# A nanobody against maleylpyruvate isomerase

The starting design is a nanobody that sits on maleylpyruvate isomerase mainly through its CDR2 and CDR3 loops. All structures and outcomes here are computed, not measured.

Target: MSVRDWMDRGTGLFLAAVDGMGDDALDGPTPLPGWTRRHLVAHVHYNAEALRRLVHWAATGQERRMYESADQRAAEIESGARLHPSELRALVHGSARALAADLDALPERAWSHRVVTAQGRTVPAAEIPWMRTREVTVHAVDLDAGVGFGDLPEEVNAALAAEAAGKHAAGGAAAVLAAWLTGRSTEAPDLGPWL

Starting design: QLQLVESGGGLVQAGGSMRLSCAASGFILPAEAGWHRQAPGKQRELVAKILRFHTFYDDSVKGRFTISRDNTKNTVYLQMNSLKVEDTAVYYCAASPDVDTDEYDYWGQGTQVTVSS

Backbone model:
């Protein structure tokens, strides 16, 4: 499977989980502190719009950032969480389709164009489908609506595990991860947030 | 001794095929790598690059050349088919975590490809 197939599969899982729950269920909590499912769906919608800005930057050469600021990102999520459920469902479906269409239209030469992520990292536009894959797959699990990591494609789980382990190791957990992953420690380390 | 070593170059007739190899020695080949070429009297130009999730080809080689990698062999390849006289050049392997800059962390010494008519 390609990274684009991963993104499309993860998008399908996320949207099907949202579609399968009633409006009252959207008020329920998620594992993310302070976020209801409405917050999570709003975030996934605005993440698509933020990634579309990066696709547009790669296509045109005109710099566009994912978010104006951390405060504006937080304000978008709160605003989206207050929308009527029917409007929020329409937005998350619409932005997912729009992102897919923008990626389909991206010229071949633009995939290597550099863009800047929300964390300030410079990456080629070719990373955008993976960035979206992480969002839609992990957050499909976070919806707590019957999707677990076991429902994700094996290749996606392998890539998630490798990237998360690499980030934690670089952030000071290398020794505890090495001990655990080699079987020299039997207790899973408490690693904290991935992102 | 951190180096990239190209191999597989030589003389080939127009219309022929050739596979270049680039093996990393002393380090793990980064996810992003590329092939460049320099013909006599011309500037070095990008031929192909392989990114984590994408491959890119210059228009002059698209459909004829294929970049690939084998992480178990710590090697990147350039399969060159339907070779033309204008493909004659020294071919360089390059690798960097940041493939969008002209400043690669590692360069090979180059391998000559000569396409005869």
């Amino acid at each position: 499977m390609s990274v684009r197939d991963w993104m499309d599969r993860g998008t399908g899982l996320f949207l099907a989980a949202v579609d399968g729950m009633g409006d009252d269920a959207l008020d329920g909590p998620t594992p993310l502190p302070g976020w209801t499912r409405r917050h999570l769906v709003a975030h996934v919608h605005y993440n698509a719009e933020a990634l579309r800005r990066l696709v547009h930057w790669a296509a045109t050469g005109q710099e566009r950032r994912m978010y104006e600021s951390a405060d504006q990102r937080a304000a978008e999520i709160e605003s989206g969480a207050r929308l009527h459920p029917s409007e929020l469902r329409a937005l998350v479906h619409g932005s997912a389709r729009a992102l897919a269409a923008d990626l389909d239209a991206l010229p071949e030469r633009a995939w290597s164009h550099r863009v800047v992520t929300a964390q300030g990292r410079t990456v080629p536009a070719a990373e955008i489908p993976w960035m979206r894959t992480r969002e839609v797959t992990v957050h499909a699990v976070d919806l707590d609506a019957g999707v677990g990591f076991g429902d994700l494609p094996e290749e996606v789980n392998a890539a998630l595990a490798a990237e998360a382990a690499g980030k934690h190791a670089a952030g000071g957990a290398a020794a505890v991860l090495a001990a655990w992953l080699t079987g020299r420690s039997t207790e899973a380390p408490d690693l904290g947030p991935w992102l | 001794q951190l180096q990239l070593v190209e191999s597989g170059g030589g003389l080939v007739q127009a219309g022929g095929s050739m596979r270049l190899s680039c093996a990393a020695s002393g380090f793990i080949l980064p996810a992003e790598a590329g092939w460049h070429r320099q013909a006599p009297g011309k500037q070095r130009e990008l031929v192909a690059k392989i990114l984590r999730f994408h491959t890119f080809y210059d228009d002059s080689v698209k459909g004829r050349f294929t970049i690939s990698r084998d992480n178990t062999k710590n090697t990147v390849y350039l399969q060159m088919n339907s070779l033309k006289v204008e493909d004659t050049a020294v071919y360089y392997c390059a690798a960097s975590p940041d493939v969008d800059t002209d400043e690669y962390d590692y360069w090979g010494q180059g391998t000559q490809v000569t396409v005869s008519s």

Numbering runs sequentially along each chain, not by an antibody scheme. In the binder's CDR2, Arg52 pairs with target Glu127 and Glu163, while Phe53 and His54 lie against target helices. In CDR3, Asp98 and Asp100 meet target Arg114. Each mutant is made from and compared with the reference, the best design so far.

## Leu51→Lys + His54→Ile + Asp98→Gln

What do these mutations do together?

Prediction: The mutant scores far below the reference. It replaces leucine's packing on target Ser112 and Pro124, histidine's hydrogen bond to target Glu108 and aspartate's salt bridge to target Arg114. No reliable pose emerges, and no single mutation can be blamed.

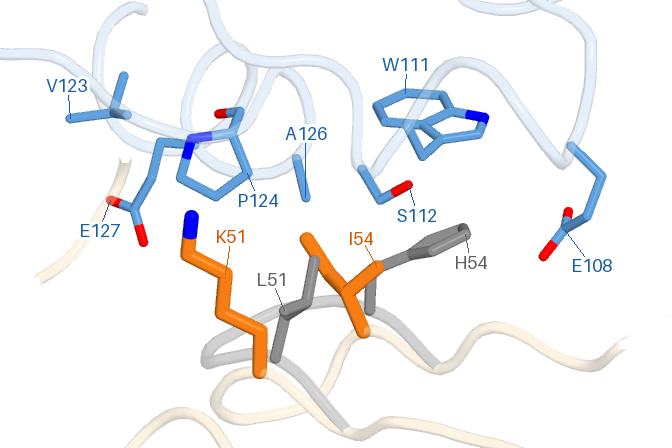
His54→Ile and Leu51→Lys overlaid on the reference pose near target Glu108, Trp111 and Pro124, with old side chains gray, new ones orange and target residues blue. In every panel, a dashed line is a polar contact in that particular model; the text counts only contacts that most of the models share.

## Arg52→Asn

Can a neutral amide replace arginine?

Prediction: Binding is predicted to weaken greatly. Arginine forms salt bridges with target Glu127 and Glu163. The mutant's placement is uncertain, but asparagine probably lacks both the charge and the reach.

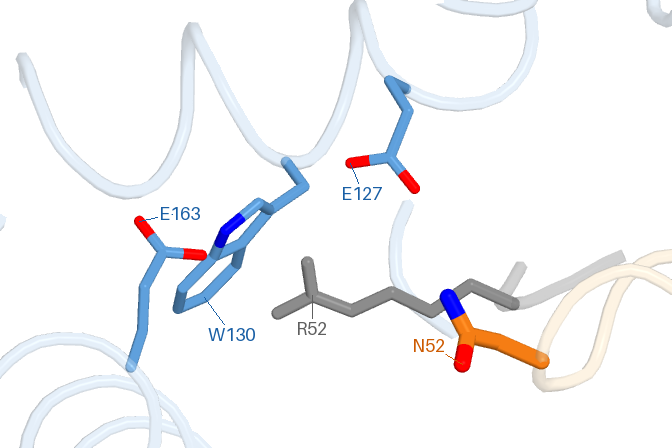
Arg52→Asn overlaid on the reference pose near target Glu127 and Glu163.

## Phe53→Tyr

What does an added hydroxyl do?

Prediction: The mutant underperforms in silico. Phenylalanine nestles against target Val3, Trp6, Glu127 and Trp130. Tyrosine cannot be placed confidently; burying its polar hydroxyl in this largely hydrophobic patch may be costly.

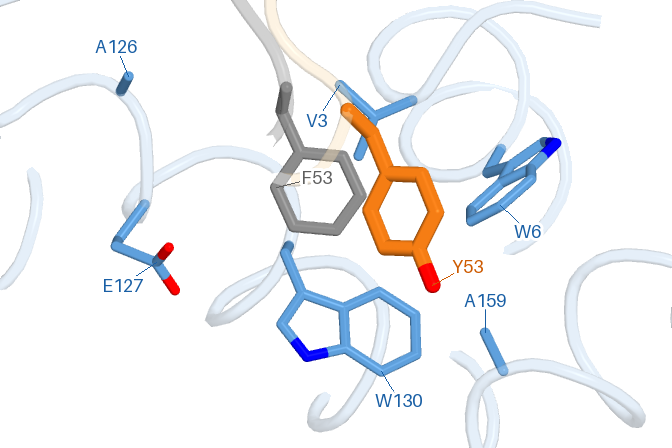
Phe53→Tyr beside target Val3, Trp6 and Trp130.

## Asp102→Glu

Does a longer acid matter here?

Prediction: The mutant scores about level with the reference and is not kept. Aspartate has no steady contact, whereas glutamate reaches target Arg114. Binder Asp100 stops packing there, perhaps cancelling the gain.

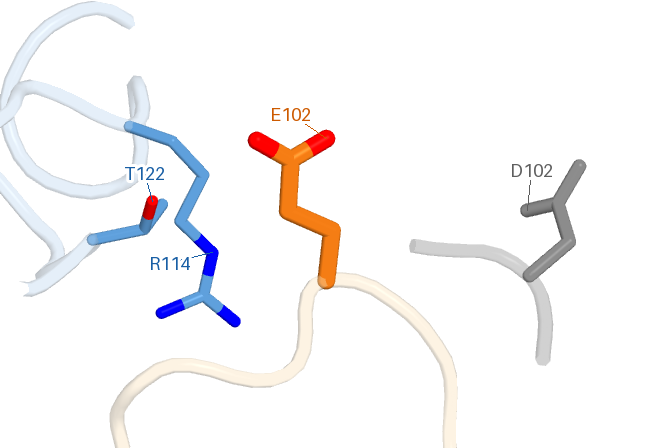
Asp102→Glu near target Arg114 and Thr122, with the reference overlaid on the new pose.

## Thr55→Leu + Asp98→Ser + Asp100→Leu

How does a less acidic binder fare?

Prediction: It is far less likely to bind, by the model. Threonine only grazes target Glu108, but both aspartates engage target Arg114. Losing them may be responsible, though the mutations are not separated and the pose is unresolved.

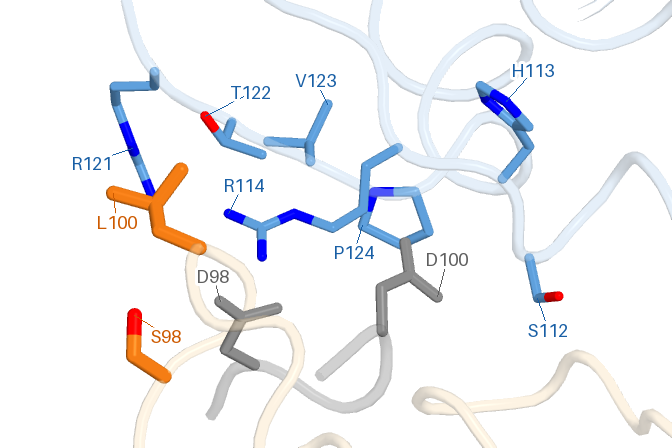
Asp100→Leu and Asp98→Ser overlaid on the reference pose near target Arg114 and Thr122.

## His54→Phe

What happens when this ring becomes nonpolar?

Prediction: The mutant scores above the reference and takes its place. Histidine's hydrogen bond to target Glu108 gives way to packing, and contact with target Trp111 and Ala126 persists. The more hydrophobic ring plausibly suits those nonpolar neighbors. Elsewhere, binder Lys62 gains a salt bridge to target Glu108, while binder Asp100 loses its packing on target Arg114.

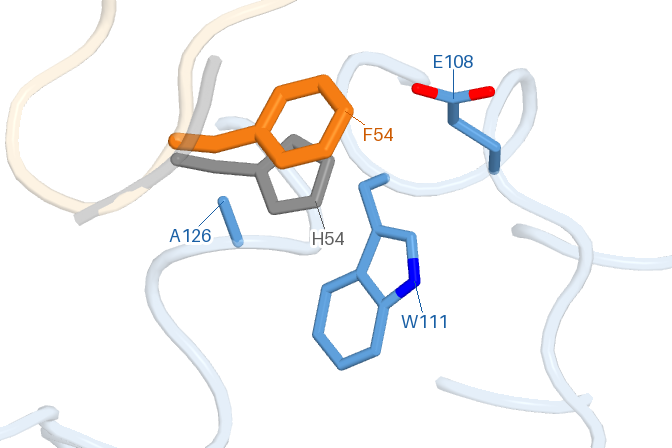
His54→Phe beside target Glu108, Trp111 and Ala126.

## Phe56→Ile

Can a branched chain replace this ring?

Prediction: The mutation is predicted to destabilize the complex. In the new reference, Phe56 rests on target Glu108. Isoleucine may cover that surface less well, although its own contacts are uncertain.

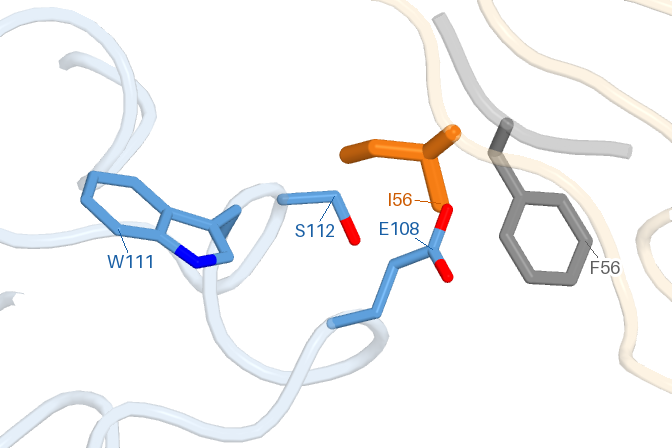
Phe56→Ile near target Glu108, Trp111 and Ser112.

## Arg52→Thr

How does a small polar residue fare here?

Prediction: It underperforms badly in silico. Arginine bridges target Glu127 and Glu163 and now also lies against target Trp130. No dependable pose results, and threonine is presumably too short for either role.

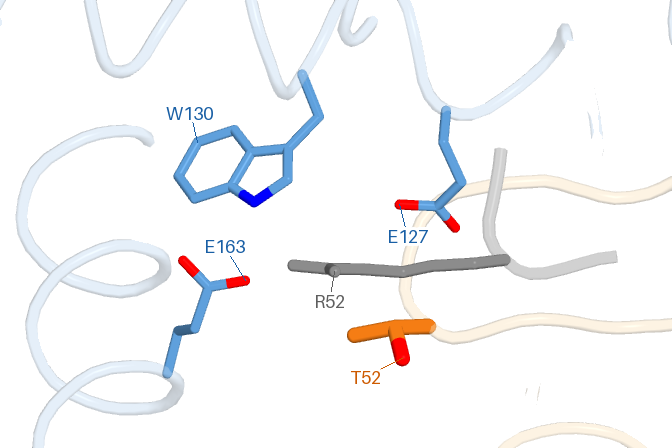
Arg52→Thr near target Glu127, Trp130 and Glu163.

## Phe53→Tyr

What does tyrosine do with binder Phe54 next door?

Prediction: This mutant scores far below the reference. Phe53 contacts target Val3, Glu127 and Trp130, while tyrosine again has no reliable placement. Losses in both backgrounds suggest that the site accommodates a hydroxyl poorly.

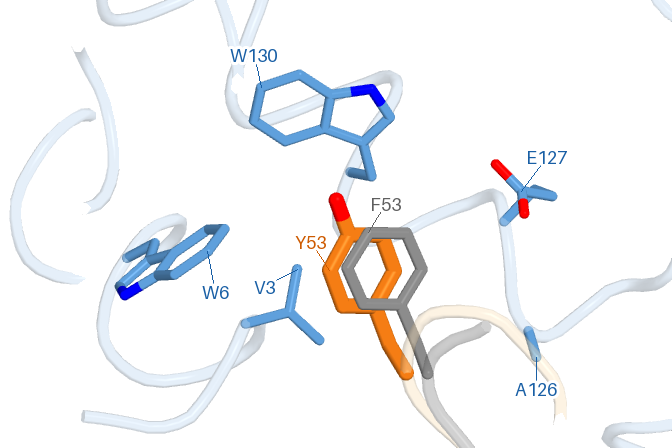
Phe53→Tyr beside target Val3, Glu127 and Trp130.

## Leu51→Phe

What does a bigger hydrophobic residue do?

Prediction: It is predicted to weaken binding sharply. Leucine fits against target Ser112 and Pro124. A rigid ring may crowd that space, though there is no trustworthy pose to confirm it.

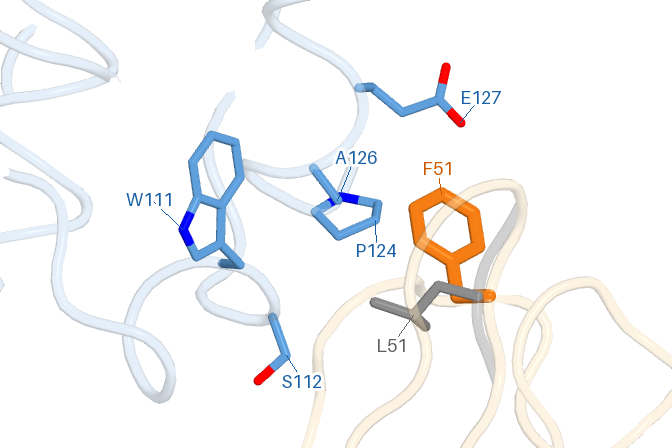
Leu51→Phe overlaid on the reference pose near target Ser112 and Pro124.

## Arg52→Ile + Phe56→Asn + Val99→Thr

What follows from changing both loops this way?

Prediction: Binding becomes much less likely, by the model. The original residues contact target Glu127 and Glu163, Glu108, and Arg114, respectively; the new contacts are unresolved. Given the earlier single mutants, losing arginine could be enough.

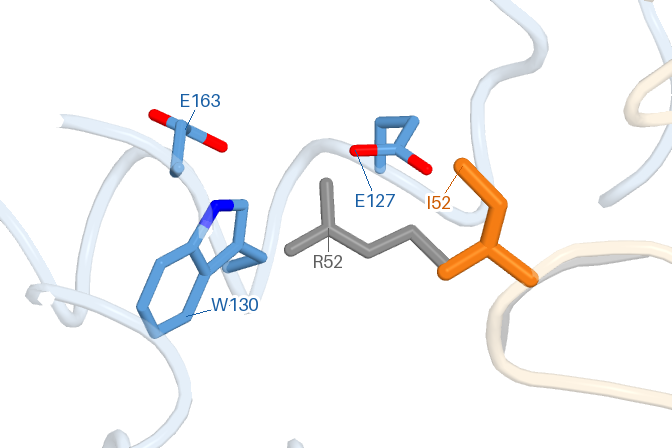
Arg52→Ile overlaid on the reference pose near target Glu127 and Glu163.

## Val99→Trp

Does a large ring in CDR3 change things?

Prediction: The mutant performs about the same in silico, so the reference stays. Tryptophan retains valine's backbone hydrogen bond to target Arg114 and adds packing on target Pro124. The contacts do not explain why this brings no gain.

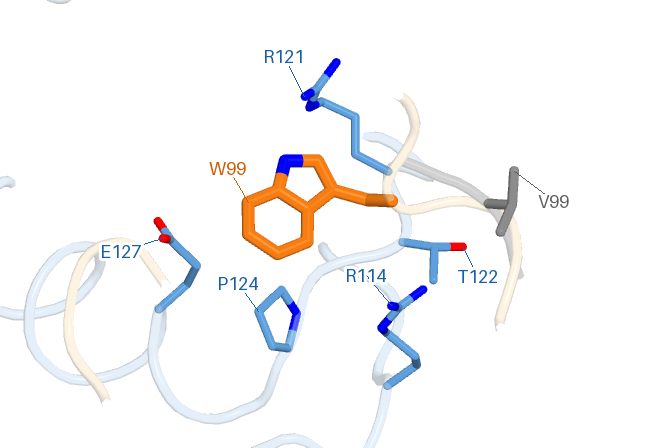
Val99→Trp beside target Arg114 and Pro124.

## Glu32→Ser + Phe56→Leu + Asp98→Ser

How do smaller side chains fare across the loops?

Prediction: The mutant scores below the reference. It gives up Glu32's salt bridge to target Arg114, the ring against target Glu108 and Asp98's glancing contact with target Thr122. Its pose is uncertain, and the effects cannot be separated.

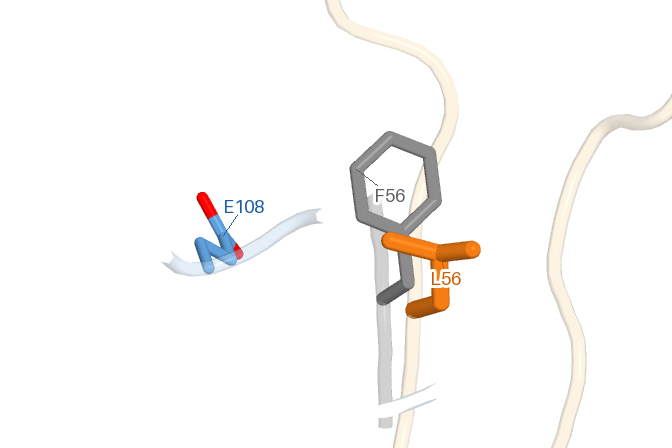
Phe56→Leu beside target Glu108.

## Leu51→Tyr + Phe54→Met + Asp100→Leu

What if one ring is added, another removed and an acid replaced?

Prediction: The combination is predicted to destabilize the complex severely. Leu51 touches target Ser112 and Pro124, Phe54 covers target Trp111 and Ala126, and Asp100 makes only marginal contact. No clear pose emerges, but crowding at position 51 would fit the phenylalanine result there.

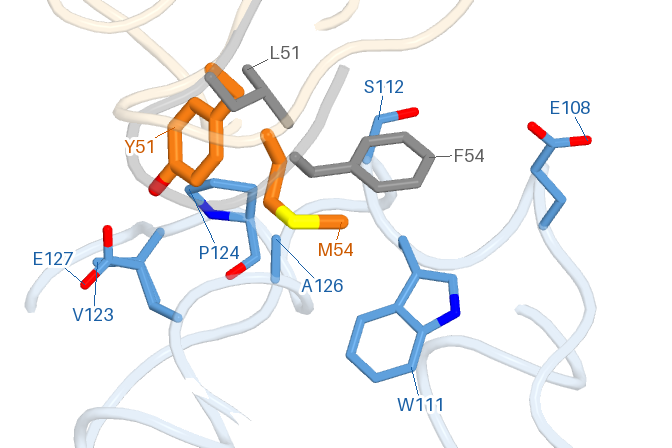
Leu51→Tyr and Phe54→Met overlaid on the reference pose near target Trp111, Pro124 and Ala126.

## Arg52→Lys

Can another positive residue substitute?

Prediction: The lysine mutant scores far below the reference. Its contacts cannot be assigned confidently, but charge alone seems insufficient. Arginine's longer reach and flat, forked tip probably let it span target Glu127 and Glu163 while resting on target Trp130.

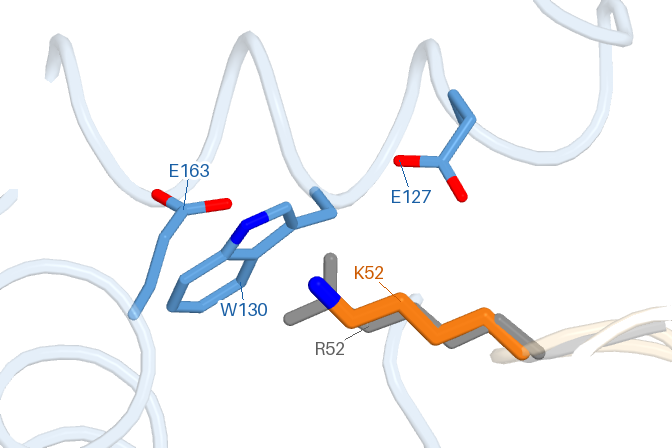
Arg52→Lys near target Glu127, Trp130 and Glu163.

## Phe53→Met + Asp98→Ile + Asp100→Tyr

What comes of swapping a ring and two acids?

Prediction: The mutant underperforms heavily in silico. Phe53 is seated against target Val3, Glu127 and Trp130, whereas the aspartates only brush the target around Thr122. Losing the ring or the negative charge could matter; the unresolved pose cannot tell us which.

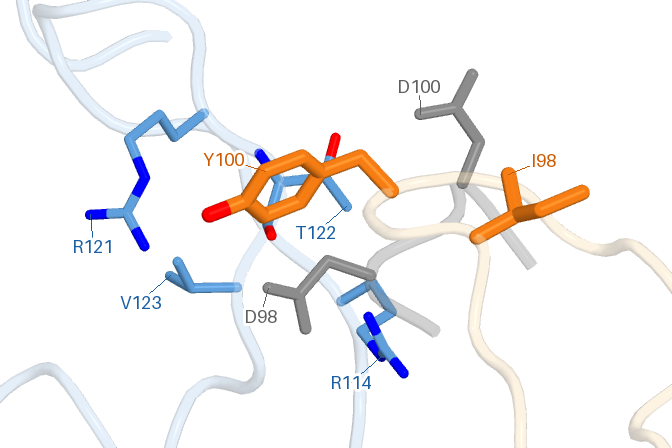
Asp100→Tyr and Asp98→Ile overlaid on the reference pose near target Arg114 and Thr122.

## Val99→Trp + Asp100→Glu + Asp102→Glu

What does tryptophan do alongside longer acids?

Prediction: This mutant far outperforms the reference in silico and replaces it. Trp99 keeps the backbone hydrogen bond to target Arg114 and packs across target Arg114, Val123, Pro124 and Glu127. Where the aspartates made little contact, Glu100 hydrogen-bonds to target Thr122 and Glu102 leans on target Arg114. Binder Thr101 also gains a backbone hydrogen bond to that arginine, and binder Phe54 reaches target Ser112.

Val99→Trp and Asp102→Glu each changed little alone, the latter in the starting design. The mutations may cooperate, but Asp100→Glu is untested by itself, so the credit stays with the set.

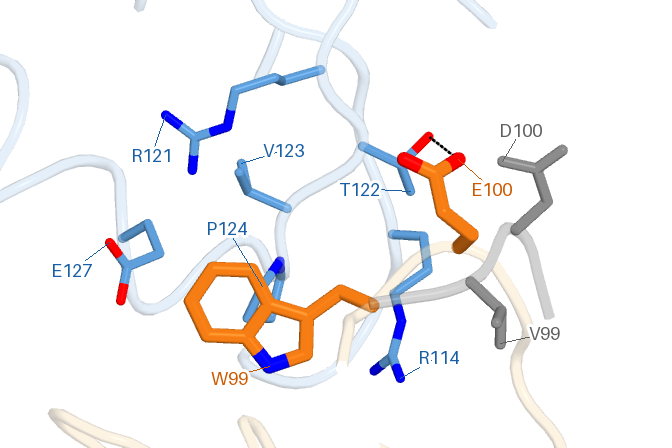
Val99→Trp and Asp100→Glu near target Arg114, Thr122 and Pro124, with the previous reference overlaid on the new pose.

## Phe56→Ile

How does isoleucine fare with the remodelled CDR3?

Prediction: It is predicted to weaken binding greatly. Phe56 hardly contacts target Glu108, while isoleucine packs against target Trp111 and Ser112. However, binder Lys49 loses its hydrogen bond to target Ser112, and binder Phe54 loses packing on target Glu108 and Ser112. Binder Tyr57 gains a backbone hydrogen bond to target Glu108, but binder Asp59 comes close to that same negative charge. The rearrangement seems to cost more than the new contacts supply.

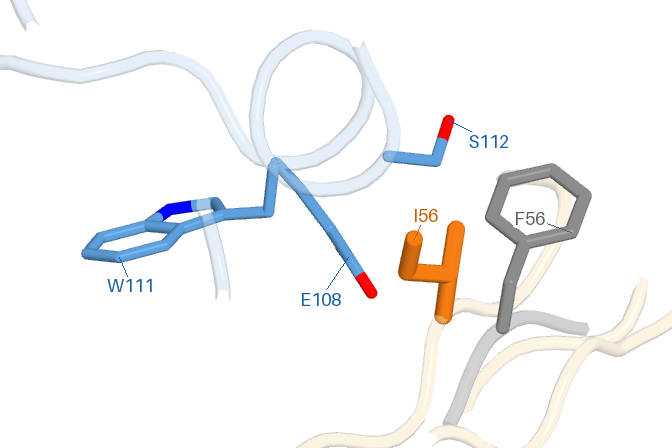
Phe56→Ile beside target Glu108, Trp111 and Ser112.

## His54→Phe + Val99→Trp + Asp100→Glu + Asp102→Glu

The best design carries these mutations and scores far above the start, with moderate confidence in its modelled interface.

Final design: QLQLVESGGGLVQAGGSMRLSCAASGFILPAEAGWHRQAPGKQRELVAKILRFFTFYDDSVKGRFTISRDNTKNTVYLQMNSLKVEDTAVYYCAASPDWETEEYDYWGQGTQVTVSS

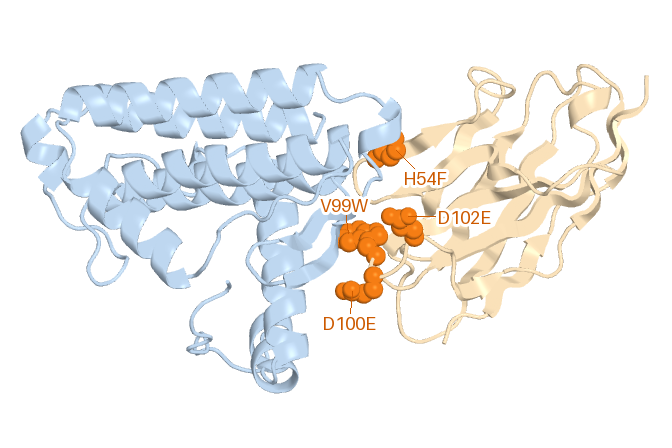
The final complex, with the target pale blue, the binder pale orange and side chains changed from the start as orange spheres.

## What this target wants

In the binder's CDR2, the predictions favor arginine at 52 for target Glu127 and Glu163, phenylalanine at 53 for the patch around target Trp6 and Trp130, and phenylalanine at 54 for target Trp111 and Ala126. They also favor keeping Leu51 and Phe56, even though the latter makes little direct contact.

In CDR3, they favor Trp99, Glu100 and Glu102 together, providing packing and hydrogen bonds along the target strands that bear Arg114 and Thr122.

They argue against replacing binder Arg52, even with lysine, and against a hydroxyl on ring 53, an aromatic at 51 or isoleucine at 56. Removing CDR3 acids also looks unfavorable, although that evidence comes only from combined mutations.